The target is a TAT (twin-arginine translocation) pathway signal sequence protein from Halorientalis, possibly a single domain of it.

Target sequence: MSIACESDDMDSEFTRRRALRLGAVTASVGAVGSVAGCNSIPFLGGGGKTLAYNNALFAPGDVPGTDEGYVFTYSDYEILRNNEDNLENGTATYEDDTESFPFEQMGVDFDSTDANLAILAVGGHTTGSFEASDVGSSLESNGFSEDGSYSGYTLYAGEERTVGVKDGAAVYATARDTAGYDRGSAVETIVDTKAGEGNRYAETDEEYSALDEHVYDDAVIAVGGTGGLIEFFAGDIENVVGWAISGRIDGGTQYVKSAHVFGSESDANTDAVDQWAQDSSLFADATDLSTSQDGRVVTVEGTGETFGGTGADQG

Starting minibinder: MSLIFILFLYQRYAKQAAKKYIRLMREIEDDDDDDEEEIKEAMREAIAEADEKLREVVERERR

This is the structural model for those sequences.
């Protein structure tokens, strides 16, 4: 069985490169559906939290106003709680992250929220230990009205927002004044994409697939995307087509990694990315920075000790 | 300040910048698509403002 993938080169050469990656993740050698893009197999096999949120990321343009790309953010509050002993003030300094829409209107707090994916200026998807009936009662107390159902979610419509809820999960969207945009349709698109009935970013976009290889699988936080909007996050660097930053916790050590995906390997500019990282607040308290290149992707990884490196004022 | 907390603050400010961008894109649709460069500059300013706010928080927390 070969991992035959319809790549640029004869599939045998592509298969060898992909087989080495798949061999590190699975025991199978040979064609892995091959005809699917080579980029989709490595990250689909990851199995971590990164894979989970990728399931909800629709292809740019499936929601009106996202045709030129979009930025997502992902926060994993369960990872924070599980690492409480390795956080300078436990989870206390992170808990106000859930003091905004949708959490406040849903009547959920930090302790009942496991994770949130936000698709900037569109909506998002959150998971937790909450019950749909309790969330629904809270939404109604906050000016929402029940507005039907979709694929097992009970929909609630407010003045400018829609929230779909089931036990342990919510999908939400906000109004925006963009031709063709409808917040109800945006909720349905996110639901369908997560269910495998839409076009996923990770399955349809080679630049996003390359980017995702450089986002931590066990990220407690990730911010990223591809397309025109990432130029506003990636710095004043030519030929960048994708950007992300992610963080992870490993005991008393914290890691942050950025990735810049360039249009081609020859476009990659490690000096510009290194300078960007040195100037960036994202790495301001890192004790080490390491810049490297993997084909058309330039990464910067920074490290820090929770209790000895980067801290806020201890006074 | 921890590296992870800095990222959480950045995410918060990025959400604020995205809201400003969408508002500005609404305005360009009313006038003319020739204003695209002005909108890009406004978005760069919003992100730079978010970064500056993050640096201020980091400096304040060190006290």
């Amino acid at each position: 069985m070969s991992i035959a993938c319809e790549s640029d080169d004869m599939d045998s050469e592509f298969t060898r490169r992909r087989a080495l990656r798949l061999g590190a993740v699975t025991a199978s050698v040979g064609a892995v559906g091959s005809v699917a893009g080579c980029n989709s197999i490595p990250f689909l096999g990851g199995g971590g939290k990164t894979l989970a949120y990728n399931n909800a990321l629709f292809a740019p343009g499936d929601v009106p106003g996202t045709d030129e790309g979009y930025v997502f953010t992902y926060s994993d509050y369960e990872i924070l709680r599980n690492n409480e002993d390795n956080l300078e003030n436990g989870t206390a300094t992170y808990e106000d992250d859930t003091e905004s829409f949708p959490f406040e209107q849903m009547g959920v707090d930090f302790d009942s929220t496991d994770a949130n994916l936000a698709i900037l200026a569109v909506g998002g998807h959150t998971t937790g230990s909450f019950e749909a009936s309790d969330v629904g009662s809270s939404l109604e107390s906050n000016g929402f009205s029940e507005d039907g159902s979709y694929s097992g979610y009970t929909l609630y419509a407010g003045e400018e927002r829609t929230v779909g809820v089931k036990d342990g999960a919510a999908v939400y969207a906000t109004a925006r004044d963009t031709a063709g945009y409808d917040r109800g349709s945006a909720v349905e698109t996110i639901v369908d994409t997560k269910a495998g009935e839409g076009n996923r970013y990770a399955e349809t976009d080679e630049e996003y697939s390359a980017l995702d290889e450089h986002v931590y699988d066990d990220a407690v936080i990730a911010v990223g995307g591809t397309g025109g909007l990432i130029e506003f996050f990636a710095g004043d660097i030519e030929n960048v087509v994708g950007w992300a930053i992610s963080g992870r916790i490993d005991g008393g050590t914290q890691y942050v990694k950025s990735a810049h995906v360039f249009g081609s390997e020859s476009d990659a500019n490690t000096d510009a990315v290194d300078q960007w990282a040195q100037d960036s607040s994202l790495f301001a308290d890192a004790t080490d920075l390491s810049t490297s290149q993997d084909g058309r992707v330039v990464t910067v990884e920074g490290t820090g000790e929770t209790f000895g490196g980067t801290g806020a004022d201890q006074g | 300040m921890s590296l992870i907390f800095i990222l959480f603050l950045y995410q918060r400010y990025a959400k604020q910048a995205a809201k400003k961008y969408i508002r500005l894109m609404r305005e360009i649709e009313d006038d003319d698509d020739d204003d695209e460069e002005e909108i890009k500059e406004a978005m760069r300013e919003a992100i730079a403002e978010a970064d500056e706010k993050l640096r201020e928080v980091v400096e304040r927390e060190r006290r």

All structures and outcomes described here are computed predictions for the interface, not measurements.

What does Lys15→Ile/Lys19→Ala/Lys40→Arg do to the starting binder? The step is predicted to strengthen binding, and the result becomes the current lead. In the binder's first helix, Lys15 only grazes the target, whereas Ile15 settles against target Thr73, Leu120, Val223 and Phe233. This mostly nonpolar patch plausibly suits isoleucine better than a charged amine. Ala19 brushes target Leu120, and Arg40 in the second helix keeps the old contact with target Phe232. The pose also shifts, so no single mutation can take the credit.

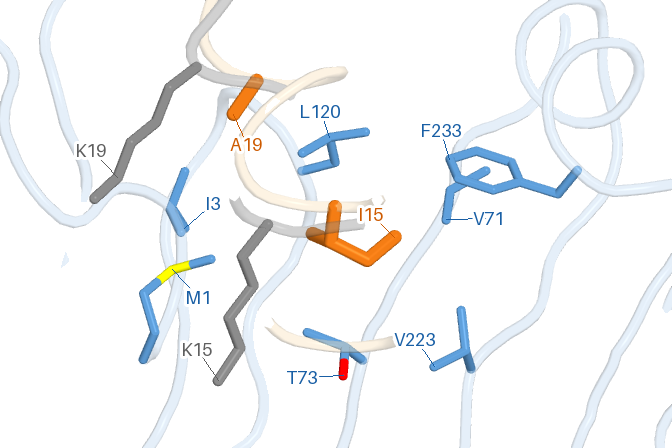
Lys15→Ile/Lys19→Ala near target Thr73, Leu120, Val223 and Phe233, with old side chains gray, new ones orange and target residues blue. Each close-up shows one of several predicted models, with close polar atoms joined by dashes; only those that persist from model to model count as bonds in the text.

How does Ile22→Glu/Glu27→Arg/Lys53→Thr compare with the current lead? It is predicted to be neutral and is not kept. Binder residue 22 gives up nonpolar contact with target Leu120 and Leu229, instead touching Ala121 and forming a salt bridge with Arg176. The gain and loss may cancel. Binder positions 27 and 53 have no lasting target contact before or after.

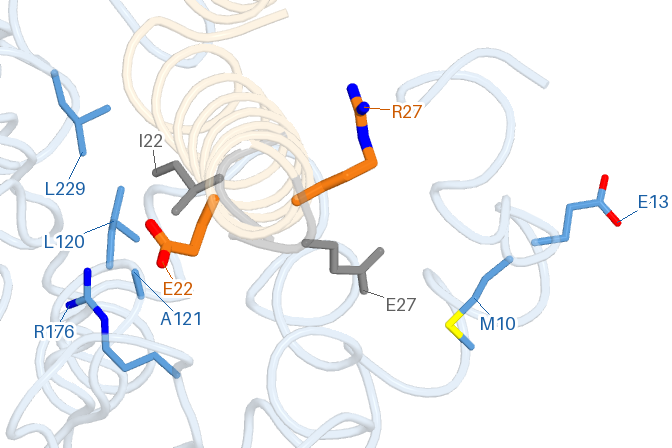
Ile22→Glu/Glu27→Arg with target Leu120, Ala121, Arg176 and Leu229.

What follows from Gln11→Lys/Arg23→Val/Arg26→Ile, all in the first helix? Predicted affinity rises, and this design becomes the current lead. Binder Lys11 loses the glutamine's hydrogen bonds to target Thr73 and the Tyr74 backbone, but keeps the one to Ser75 and adds a salt bridge with Asp97. Val23 makes new contact with target Ala121 and Arg176, while replacing Arg26 removes a positive charge close to that same arginine. Better charge matching at both sites is a reasonable explanation, though the pose moves and the contributions cannot be separated.

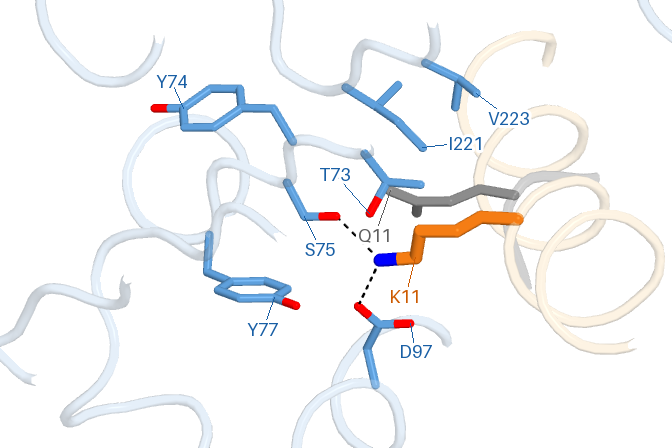
Gln11→Lys with target Thr73, Tyr74, Ser75 and Asp97.

What is the effect of Arg12→Lys/Ala18→Ile? Predicted binding is weaker, so the current lead stays. Binder Lys12 preserves the salt bridge with target Asp96, and Ile18 touches target Phe233 just as alanine does. The bulkier side chain finds no new partner and may nudge the helix aside: the pose shifts, and binder Ile15 loses target Val223.

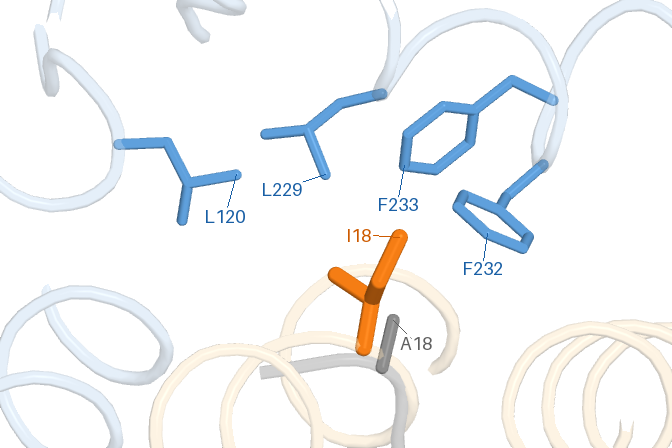
Ala18→Ile with target Leu120, Leu229, Phe232 and Phe233.

Where does Leu7→Trp/Leu54→Ser/Arg55→Asn leave the design? It ranks far worse and is dropped. Binder Leu7 rests on target strand residues Ile221, Ile245, Ser246 and Val256. Tryptophan keeps these and reaches Leu282, but its large ring may be hard to accommodate, since the pose shifts and nearby binder Met1, Ile4 and Ile6 lose contacts. In the second helix, Ser54 and Asn55 both let go of target Ser281, and Arg55's hydrogen bond to the Asp279 backbone disappears. Either region could account for the loss.

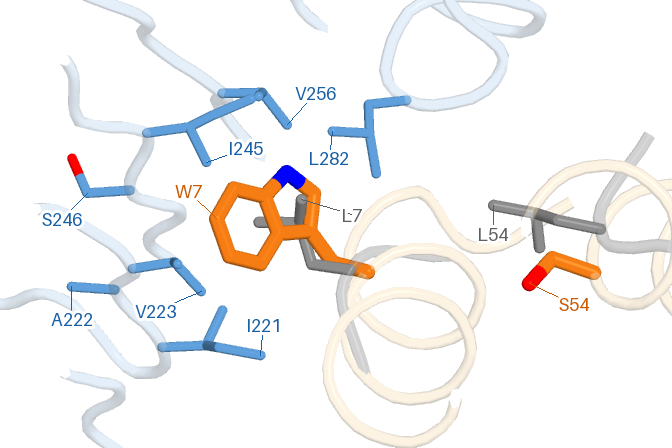
Leu7→Trp/Leu54→Ser, shown with target Ile221, Ile245, Val256 and Leu282.

How does the binder respond to Tyr10→Val/Arg44→Gln? Predicted affinity falls sharply, and neither mutation is kept. Binder Tyr10 lies against target Trp243 and Leu282; valine keeps Leu282 and picks up Phe233, but loses the tryptophan. In the second helix, Gln44 retains neither the arginine's salt bridge with target Glu231 nor its contact with Phe232. Losing an aromatic contact and a charge pair together probably outweighs the new contacts made in the shifted pose.

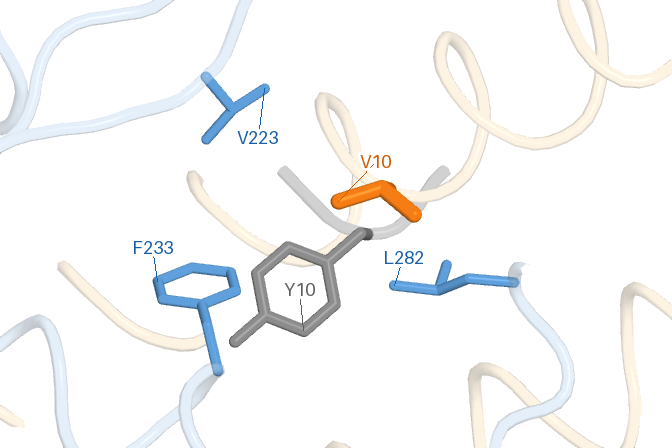
Tyr10→Val with target Val223, Phe233 and Leu282.

What happens with Leu7→Val/Ile26→Thr/Leu54→His? The step is predicted to be deleterious and is set aside. The shorter binder Val7 still touches target Ile221 and Ile245 but no longer reaches Ser246 or Val256. Thr26 loses isoleucine's light contacts around target Arg176, while His54 stays against target Ser281 and adds a hydrogen bond to it. An underfilled site at position 7 is a plausible cause. With the tryptophan result, this suggests that leucine is about the best size, although neither replacement is tested alone.

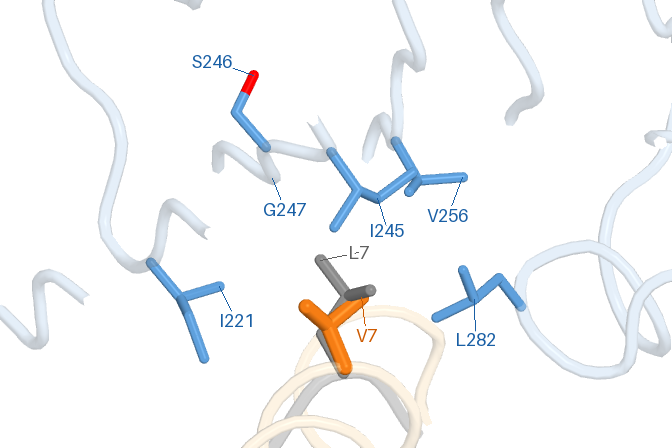
Leu7→Val with target Ile221, Ile245, Ser246 and Val256.

How does Ile47→Val/Leu54→Ser, in the second helix, fare? Predicted binding is much weaker, leaving the current lead in place. Binder Ile47 spans target Phe232 and Phe233, whereas valine, one carbon smaller, reaches only Phe232. Ser54 merely skims target Ser281, and the pose shifts. Both steps containing Leu54→Ser fare badly, so leucine may help support this part of the binder, but other mutations accompany it each time.

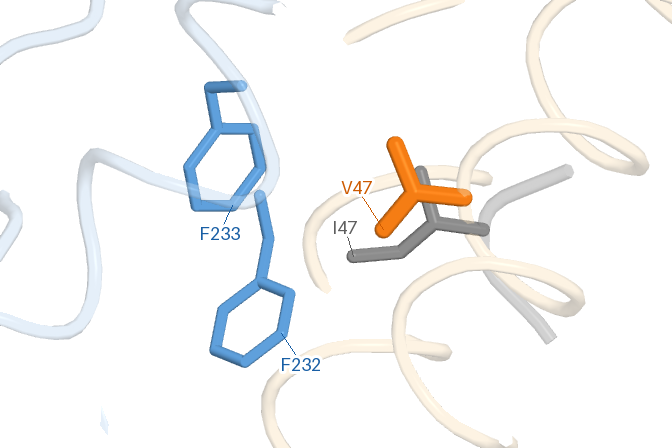
Ile47→Val with target Phe232 and Phe233.

What comes of Phe5→Asp/Phe8→Met/Ile26→Leu? Predicted affinity is essentially unchanged, and the current lead stands. Binder Asp5 trades ring contacts with target Thr93 and Tyr94 for a hydrogen bond to Tyr94, and sits near the like-charged Glu88. Met8 keeps target Tyr94, Asp97 and Ile221 but loses Ser75, Leu80 and Val220. Leu26 leans on target Arg176, and its backbone hydrogen-bonds to Thr178. The new bonds may compensate, but the contacts do not fully explain why removing both rings costs so little.

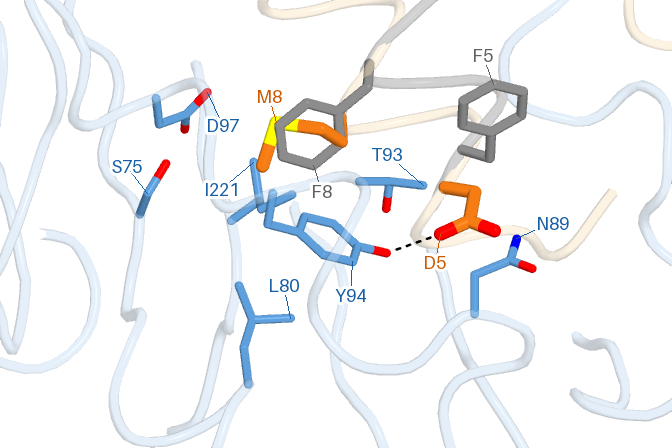
Phe5→Asp/Phe8→Met with target Leu80, Thr93, Tyr94 and Ile221.

What does Ile22→Glu/Lys53→Arg bring? It is predicted to weaken binding and is not carried forward. Binder Glu22 again forms a salt bridge with target Arg176, this time keeping Leu229, while residue 53 remains out of contact. The pose shifts, and binder Ile15, Val23 and Glu27 lose contacts with target Leu120, Ala121 and Asp177, respectively. The earlier, neutral step with Glu22 starts from a design that still has Arg23 and Arg26, so its effect may depend on its neighbours. In neither case does the salt bridge bring a net gain.

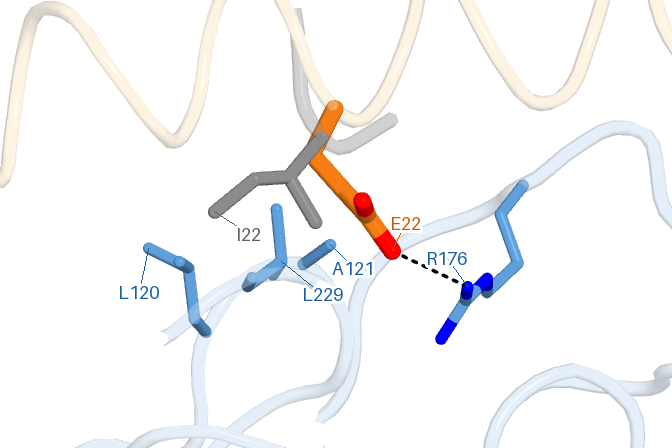
Ile22→Glu with target Leu120, Ala121, Arg176 and Leu229.

How does Ile15→Met/Ile47→Tyr/Asp51→Thr affect the design? It ranks about the same, so the current lead is retained. Binder Met15 keeps target Thr73, Val223 and Phe233, losing Leu120, and Tyr47 still covers target Phe232 and Phe233. Thr51 gives up aspartate's hydrogen bond to target Ser281. Positions 15 and 47 appear to accept other sizeable, largely nonpolar side chains that cover similar ground.

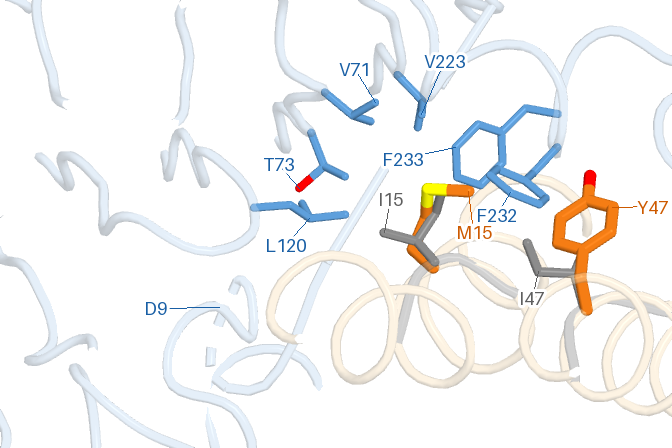
Ile15→Met/Ile47→Tyr with target Thr73, Val223, Phe232 and Phe233.

What is the outcome of Met1→Ser/Ala14→Val? The step is predicted to be beneficial and yields the new current lead. At the binder's N-terminus, Ser1 keeps the backbone hydrogen bond to target Asp285, which needs no particular side chain. In the first helix, Ala14 has no lasting contact, whereas Val14 reaches target Phe233. That added nonpolar contact is the likelier source of the gain, although it is not isolated. The improvement comes despite a few lost contacts, including binder Leu54's with target Ser281.

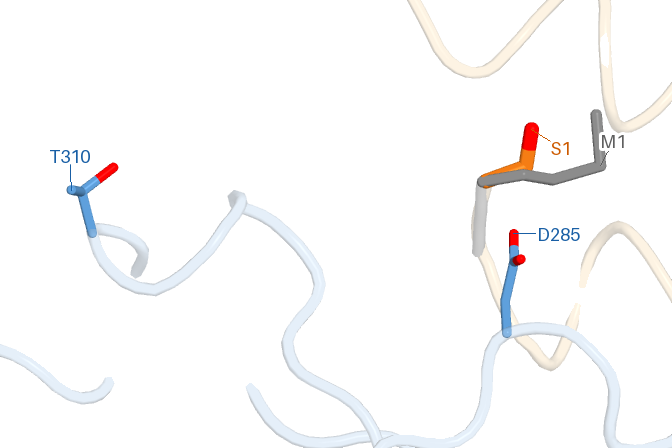
Met1→Ser with target Asp285 and Thr310.

What difference does Leu3→Ile/Val58→Leu make? Predicted binding is about level, and the current lead is unchanged. At the start of the first helix, binder Ile3 keeps the backbone hydrogen bond to target Gln254 and exchanges contacts with Asp285 and Gly304 for Tyr255 and Val256. Binder residue 58 moves from brushing target Asp285 to brushing Ala284. These similar side chains seem to make an even trade.

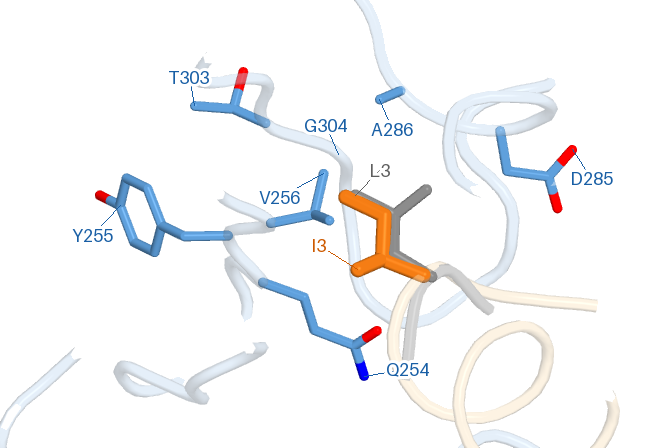
Leu3→Ile with target Gln254, Tyr255, Val256 and Asp285.

And what about Leu3→Ile/Ala17→Phe/Val58→Leu? It is predicted to be strongly deleterious and is discarded. Binder Ile3 and Leu58 make the same contacts as in the previous step, so the comparison singles out Ala17→Phe, at least in this background. Neither alanine nor phenylalanine at this first-helix position touches the target steadily. Binder Phe8 loses target Asp97 and binder Arg55 loses target Ser281, but these changes do not clearly explain so large a drop. The ring might disturb the binder's own packing.

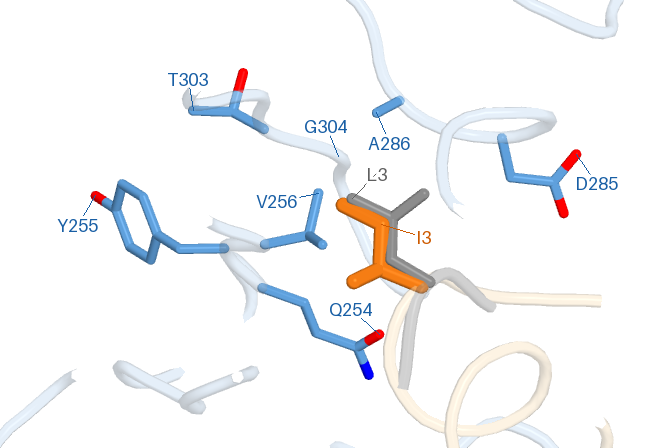
Leu3→Ile, here in the variant with Ala17→Phe, with target Gln254, Val256, Ala286 and Thr303.

The best design overall ranks far better than the start and has a confidently predicted interface. It carries Met1→Ser/Gln11→Lys/Ala14→Val/Lys15→Ile/Lys19→Ala/Arg23→Val/Arg26→Ile/Lys40→Arg.

Final sequence: SSLIFILFLYKRYVIQAAAKYIVLMIEIEDDDDDDEEEIREAMREAIAEADEKLREVVERERR

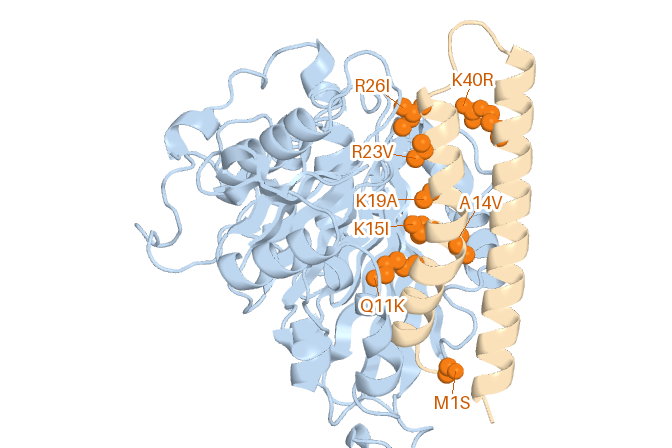
The final complex, with the target pale blue, the binder pale orange and side chains that differ from the start as orange spheres.

For this target, the predictions favor a first helix with a well-fitted nonpolar face. Binder residues 3 and 4 sit against the target strands, with backbone hydrogen bonds to Gln254. Leucine suits position 7, by target Ile221 and Val256, and tyrosine suits position 10, by target Trp243. Binder Val14, Ile15 and Ile47 gather around target Phe233, with methionine tolerated at 15 and tyrosine at 47. The phenylalanines at binder positions 5 and 8 seem more replaceable than their contacts suggest.

Around this core, the predictions favor positive charges facing target acids: binder Lys11 with Asp97, Arg12 with Asp96, and Arg40 and Arg44 with Glu231. Near target Arg176, they favor nonpolar residues at binder positions 22, 23 and 26. They argue against phenylalanine at 17 and, less certainly because the mutations come in groups, against resizing Leu7, enlarging Ala18, or shortening Tyr10, Arg44, Ile47, Leu54 or Arg55.